The target is a phage head-tail connector protein from Eggerthellaceae, possibly just one domain of it.

Target sequence: MELLDECRIAVRVASRSLDPELEMLIADAKRDMERVGVRPELLGDDAMDAMAKSAVVCFVKSHFGLDASPDERAFFEQSYRSHVAALLNSDANSASGGGAA

Starting nanobody, numbered sequentially along the chain: QVQLVESGGGVVQTGDSLMLSCTVSGHTSSIKAMGWFRQTPRKQREFVAAISRTSGSTIYGNSVKGRFTVSRDNAKNMVYLRMNSLKPEDTAVYFCAVRLVLGLYLSEPSQYDYWGQGTQVTVSS

Every structure and binding change described here is a computer prediction, with nothing measured at the bench.

## Step 1: T54L

Q: With T54L, is the nanobody predicted to bind more strongly or more weakly?

A: More strongly. In the binder's CDR2 loop, Thr54 touches only the target's Arg31, while leucine also reaches Asp28 and Arg35. These helix residues are charged, but their side chains have carbon stretches that leucine probably covers better. This variant becomes the parent sequence.

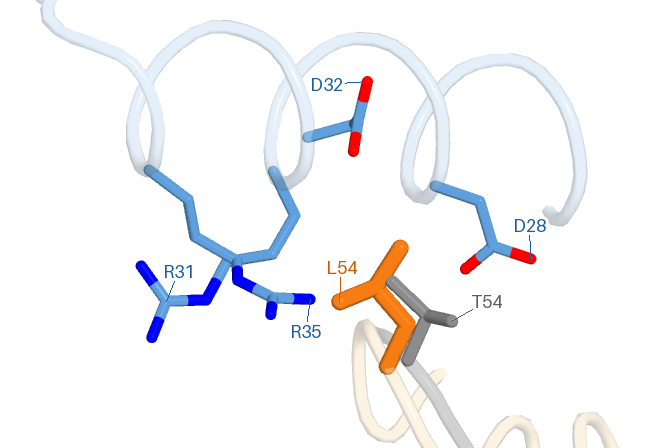
T54L beside target Asp28, Arg31, Asp32 and Arg35, with the old side chain gray, the new one orange and the target's residues blue. Here and below, any dashes link polar atoms that lie close in one sampled model; the description keeps to bonds found in a majority of the models.

## Step 2: L54F and L102V

Q: Suppose we swap in L54F and L102V. Is that an upgrade for predicted binding?

A: No, a steep downgrade. The variant has no reliably modelled position on the target. Phenylalanine may be too bulky for Leu54's spot, and valine too short to replace CDR3's Leu102 against target Phe59 and His63. The parent stays.

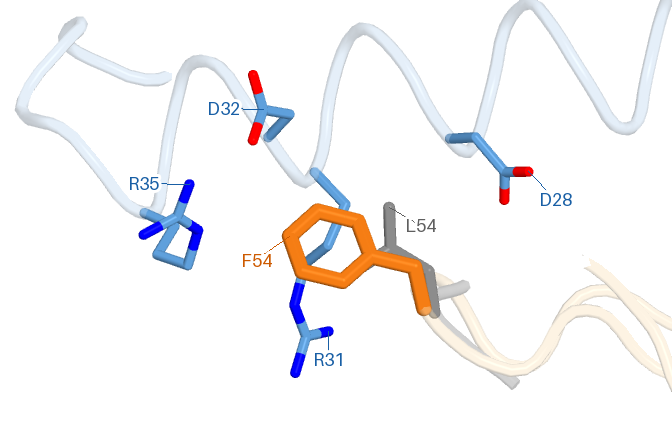
L54F with target Asp28, Arg31, Asp32 and Arg35.

## Step 3: L54F and L102M

Q: Do L54F and L102M make the modelled association less stable?

A: Yes, far less, and the binder's placement is again uncertain. Methionine offers a longer, more flexible hydrophobic side chain at 102, yet the pair is also rejected. Phe54 is the common suspect, though it is never tested alone.

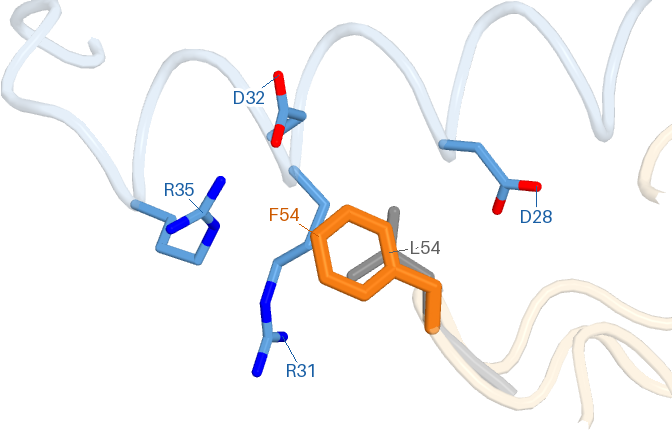
L54F near target Asp28, Arg31, Asp32 and Arg35.

## Step 4: I59R and L102A

Q: Should we expect a stronger or weaker binder from I59R and L102A?

A: Much weaker, with no dependable binding arrangement. The binder's Ile59 normally rests against target Pro20, Glu21 and Met24. Arginine puts a charge on that largely hydrophobic contact, while alanine removes most of the side chain that meets target Phe59 and His63. Either could be costly, and neither is kept.

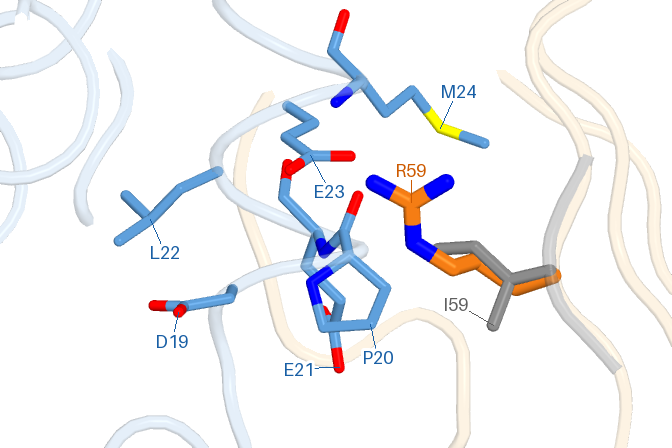
I59R, overlaid on the parent's pose, with target residues Asp19 through Met24.

## Step 5: L54Y

Q: Would L54Y be an upgrade for computed binding?

A: No, a large downgrade. Tyrosine only grazes target Asp28 and Arg31, and leucine's contact with Arg35 is gone. This lone substitution suggests that a big, rigid ring fits poorly against this stretch of helix. Leu54 stays.

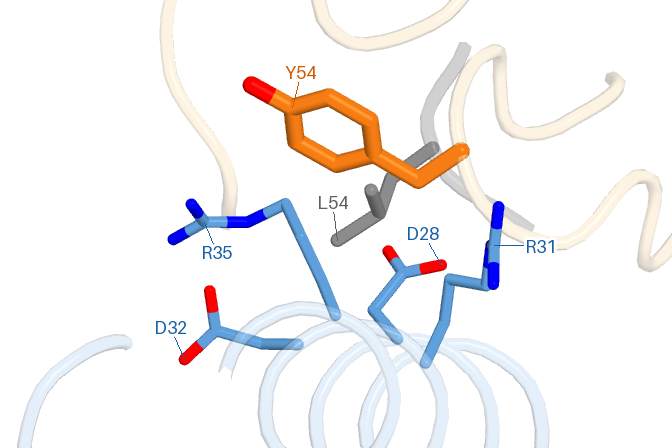
L54Y with target Asp28, Arg31, Asp32 and Arg35.

## Step 6: L54Y and L106T

Q: Do L54Y and L106T destabilize the predicted complex?

A: Yes, severely, leaving no trustworthy placement. In the parent, binder Leu106 touches target Met24 and hydrogen-bonds to Glu21 through its backbone. Tyr54 already does badly alone, so we learn little about threonine at 106. The parent is unchanged.

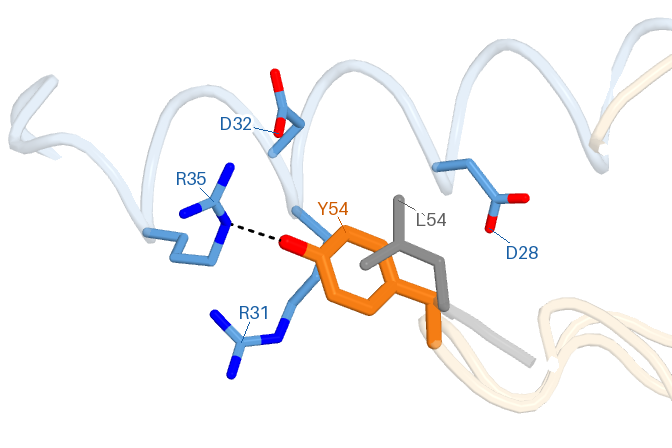
L54Y alongside target Asp28, Arg31, Asp32 and Arg35.

## Step 7: L104R and Y105G

Q: If we make L104R and Y105G in CDR3, is predicted binding stronger or weaker?

A: Stronger. Leu104 lies against target Glu21, Leu22, Leu25 and Phe64, whereas arginine lies along Phe64 and Leu66. Glycine gives up Tyr105's contacts with target Leu18 and Leu66 but retains the backbone hydrogen bond to Glu21.

Losing hydrophobic contacts does not readily explain a gain. Glycine may let the loop relax, and arginine may suit the acidic surface nearby, but their effects cannot be separated. Both join the parent sequence.

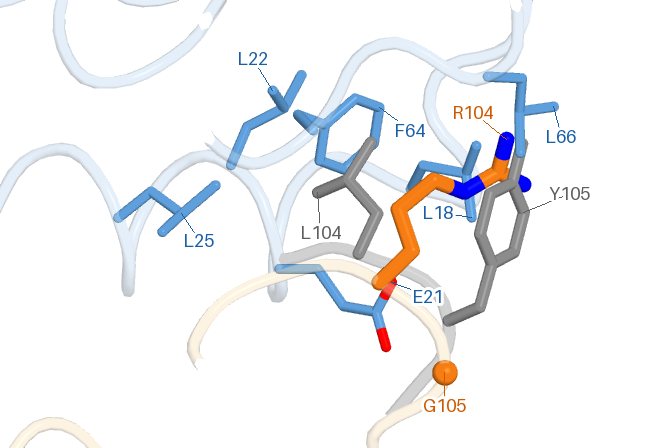
L104R and Y105G with target Leu18, Glu21, Leu22, Leu25, Phe64 and Leu66.

## Step 8: G103K and R104Y

Q: Suppose G103K and R104Y go in. Does modelled binding get an upgrade?

A: No, a major downgrade. Binder Gly103 only brushes target Leu25 and His63, while lysine meets Leu66. Tyr104 keeps the target's Phe64 but trades Leu66 for Leu18. The contacts give no clear cause, although losing glycine could strain the loop. Both substitutions are dropped.

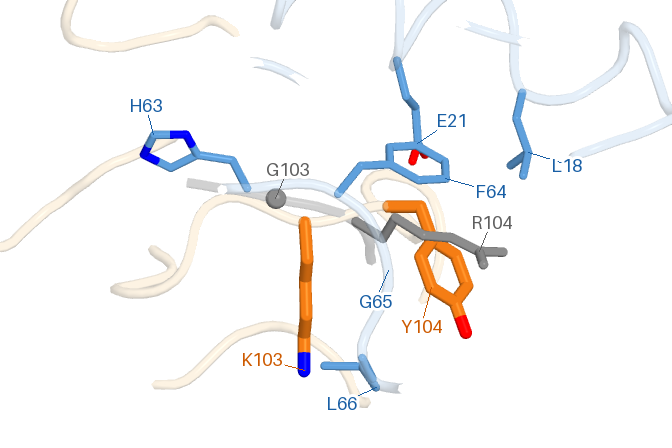
G103K and R104Y with target Leu18, Glu21, His63, Phe64, Gly65 and Leu66.

## Step 9: S57I and I59W

Q: Are S57I and I59W expected to make the association less stable?

A: Yes, much less. Binder Ile57 adds target Ala27 to serine's contact with Met24. Trp59 keeps target Pro20 and Met24 but exchanges Glu21 for Glu23.

CDR3 changes partners too. Its Arg99 gains a salt bridge to Glu21, but Leu102 leaves Phe59 and His63 for Glu21 and Met24, and Arg104 loses Phe64. The added bulk seems to pull the binder off the target's aromatic patch, so the parent stands.

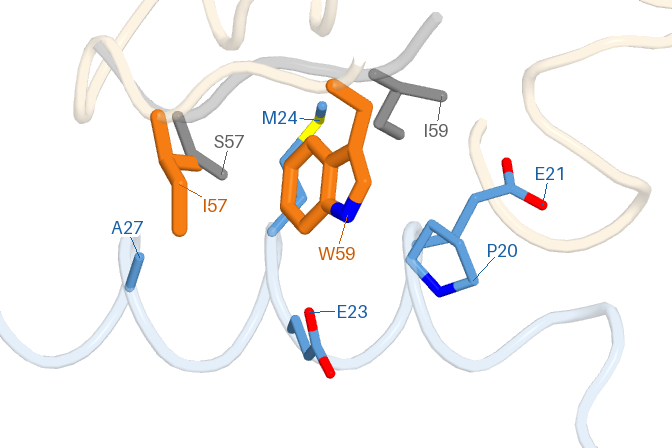
S57I and I59W with target Pro20, Glu21, Glu23, Met24 and Ala27.

## Step 10: I59W and G103E

Q: Do I59W and G103E give a stronger or weaker binder in the prediction?

A: Far weaker, and the binder has no convincing placement. Tryptophan may again crowd target Pro20 and Met24, while glutamate brings bulk and negative charge to glycine's spot near target Leu25 and His63. We cannot divide the blame, and neither carries forward.

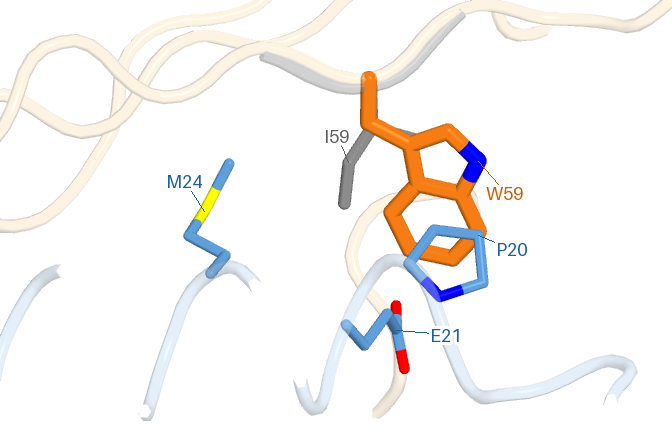
I59W, overlaid on the parent's pose, with target Pro20, Glu21 and Met24.

## Step 11: S52H

Q: Is swapping in S52H an upgrade for predicted binding?

A: No, a severe downgrade, and the binding geometry becomes unreliable. The binder's Ser52 nestles against target Met24 and hydrogen-bonds to Asp28. Histidine can also form hydrogen bonds, but its ring probably cannot fit where the small hydroxyl does. Ser52 remains.

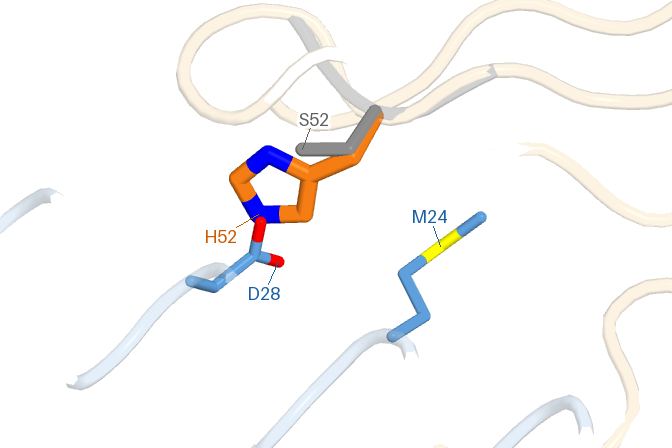
S52H, overlaid on the parent's pose, with target Met24 and Asp28.

## Step 12: L54D and G105Y

Q: Do L54D and G105Y lower the computed stability of the complex?

A: Yes, greatly. Leu54 by now covers target Asp28, Arg31, Asp32 and Arg35, but aspartate makes only a backbone hydrogen bond with Arg31. Binder Tyr105 keeps the backbone bond to Glu21 and regains Leu66, while binder Leu102 loses His63 and picks up Asp28.

Lost packing and repulsion from the target's aspartates make Asp54 a plausible cause, though Tyr105 may contribute. The parent is retained.

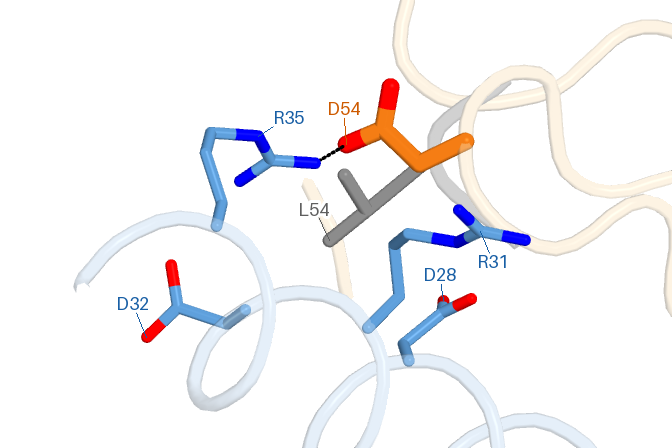
L54D with target Asp28, Arg31, Asp32 and Arg35.

## Step 13: G105V

Q: With G105V, would you expect stronger or weaker binding?

A: Much weaker. Valine preserves the backbone bond to target Glu21 but adds no contact, and binder Leu102 loses target Phe59. Earlier parents accommodate tyrosine here, so size alone is an unlikely explanation. Valine's branching next to the backbone may distort the loop. Gly105 stays.

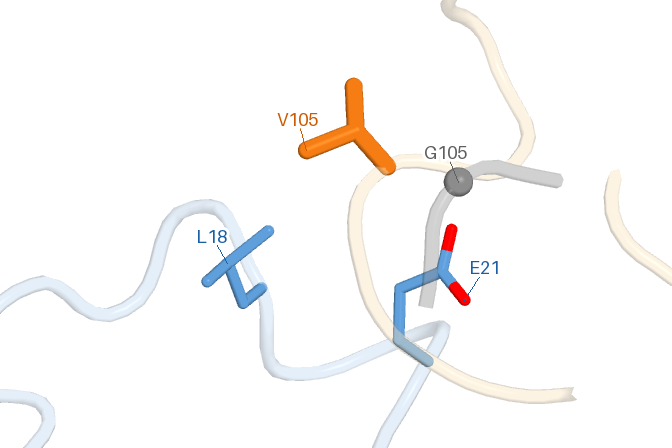
G105V with target Leu18 and Glu21.

## Step 14: L106N and S107R

Q: Suppose we introduce L106N and S107R. Is modelled binding upgraded?

A: Yes, an upgrade. Asn106 gives up leucine's contact with target Met24, but keeps the backbone bond to Glu21 and adds a side-chain hydrogen bond to it. Where Ser107 only skims Glu21, arginine forms a salt bridge and also hydrogen-bonds to the backbone of target Ser17. Binder Arg104 now touches Glu21 as well.

Surrounding this glutamate with hydrogen-bond donors and positive charge likely explains the gain. The pair enters the parent sequence together.

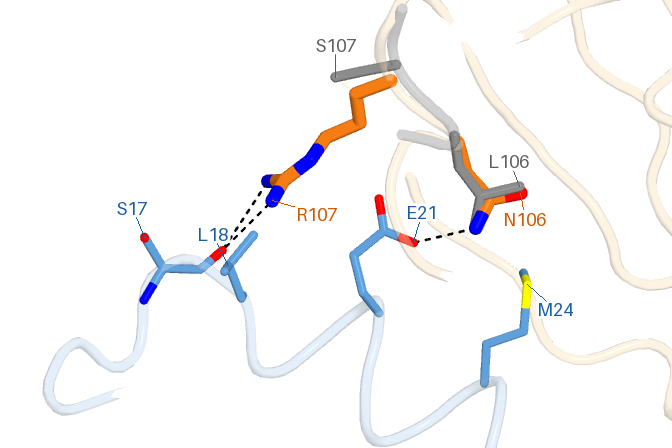
L106N and S107R with target Ser17, Leu18, Glu21 and Met24.

## Step 15: S57A and E108Q

Q: Do S57A and E108Q make the predicted association less stable?

A: No, stability is about the same. Binder Ala57 touches target Met24 just as serine does, and neither residue at binder position 108 has a lasting target contact. Arg104's contact and Gly105's backbone bond with target Glu21 disappear at no evident net cost. With nothing gained, the parent stays.

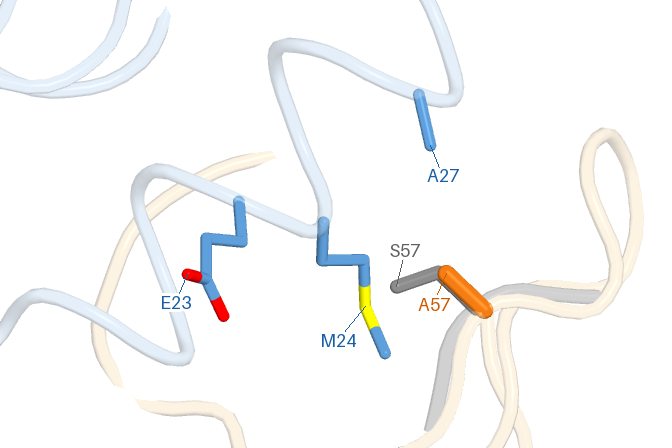
S57A with target Glu23, Met24 and Ala27.

## Step 16: S55M and I59L

Q: If we make S55M and I59L, is the computed binding stronger or weaker?

A: Far weaker, with the binder's position left in doubt. Binder Ser55 sits against target Ala27 and hydrogen-bonds to Asp28, a bond methionine's side chain cannot replace. Leucine at 59 is a milder change, but may fit target Pro20 and Met24 differently. Neither is adopted.

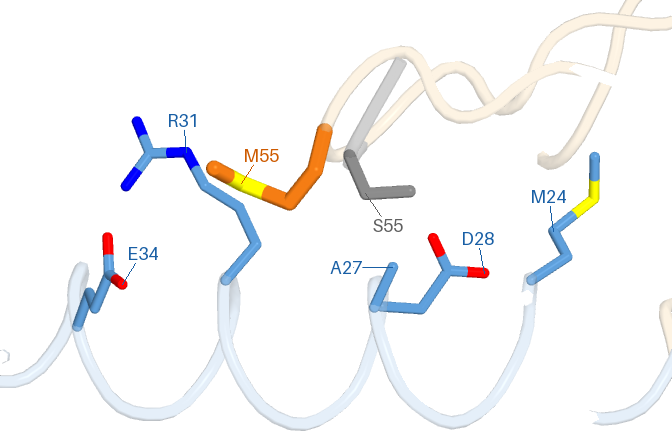
S55M, overlaid on the parent's pose, with target Met24, Ala27, Asp28, Arg31 and Glu34.

## What this target wants

The best design comes from step 14 and carries T54L, L104R, Y105G, L106N and S107R. It is predicted to bind far better than the starting nanobody, with a confidently modelled interface.

Final sequence: QVQLVESGGGVVQTGDSLMLSCTVSGHTSSIKAMGWFRQTPRKQREFVAAISRLSGSTIYGNSVKGRFTVSRDNAKNMVYLRMNSLKPEDTAVYFCAVRLVLGRGNREPSQYDYWGQGTQVTVSS

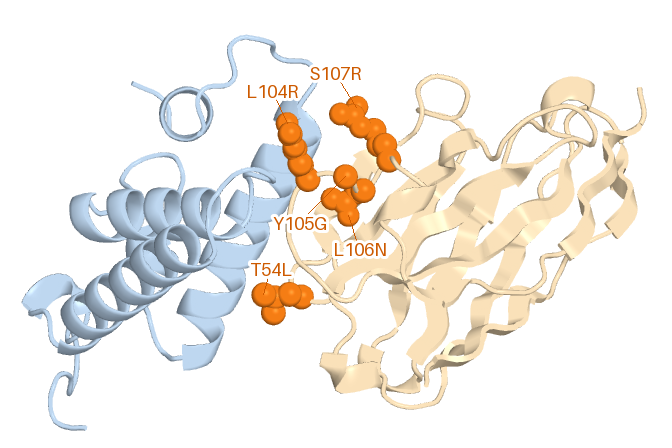
The final complex, with the target pale blue, the binder pale orange and the side chains that differ from the start as orange spheres.

In CDR2, the predictions favor small hydrogen-bonding residues and medium-sized aliphatic ones. Ser52 and Ser55 engage target Asp28, Leu54 covers the helix from Asp28 to Arg35, and Ile59 meets Pro20, Glu21 and Met24. Serine or alanine appears adequate at binder position 57.

In CDR3, they favor Leu102 against target Phe59 and His63, Arg104 along Phe64 and Leu66, and glycine at 103 and 105. Asn106 and Arg107 supply hydrogen bonds and positive charge for target Glu21.

The clearest substitutions to avoid are S52H, L54Y and G105V, each predicted to weaken binding sharply on its own. Replacements of binder Ile59, Leu102 or Gly103 also fare badly, though only ever in pairs, so the case against them is less certain.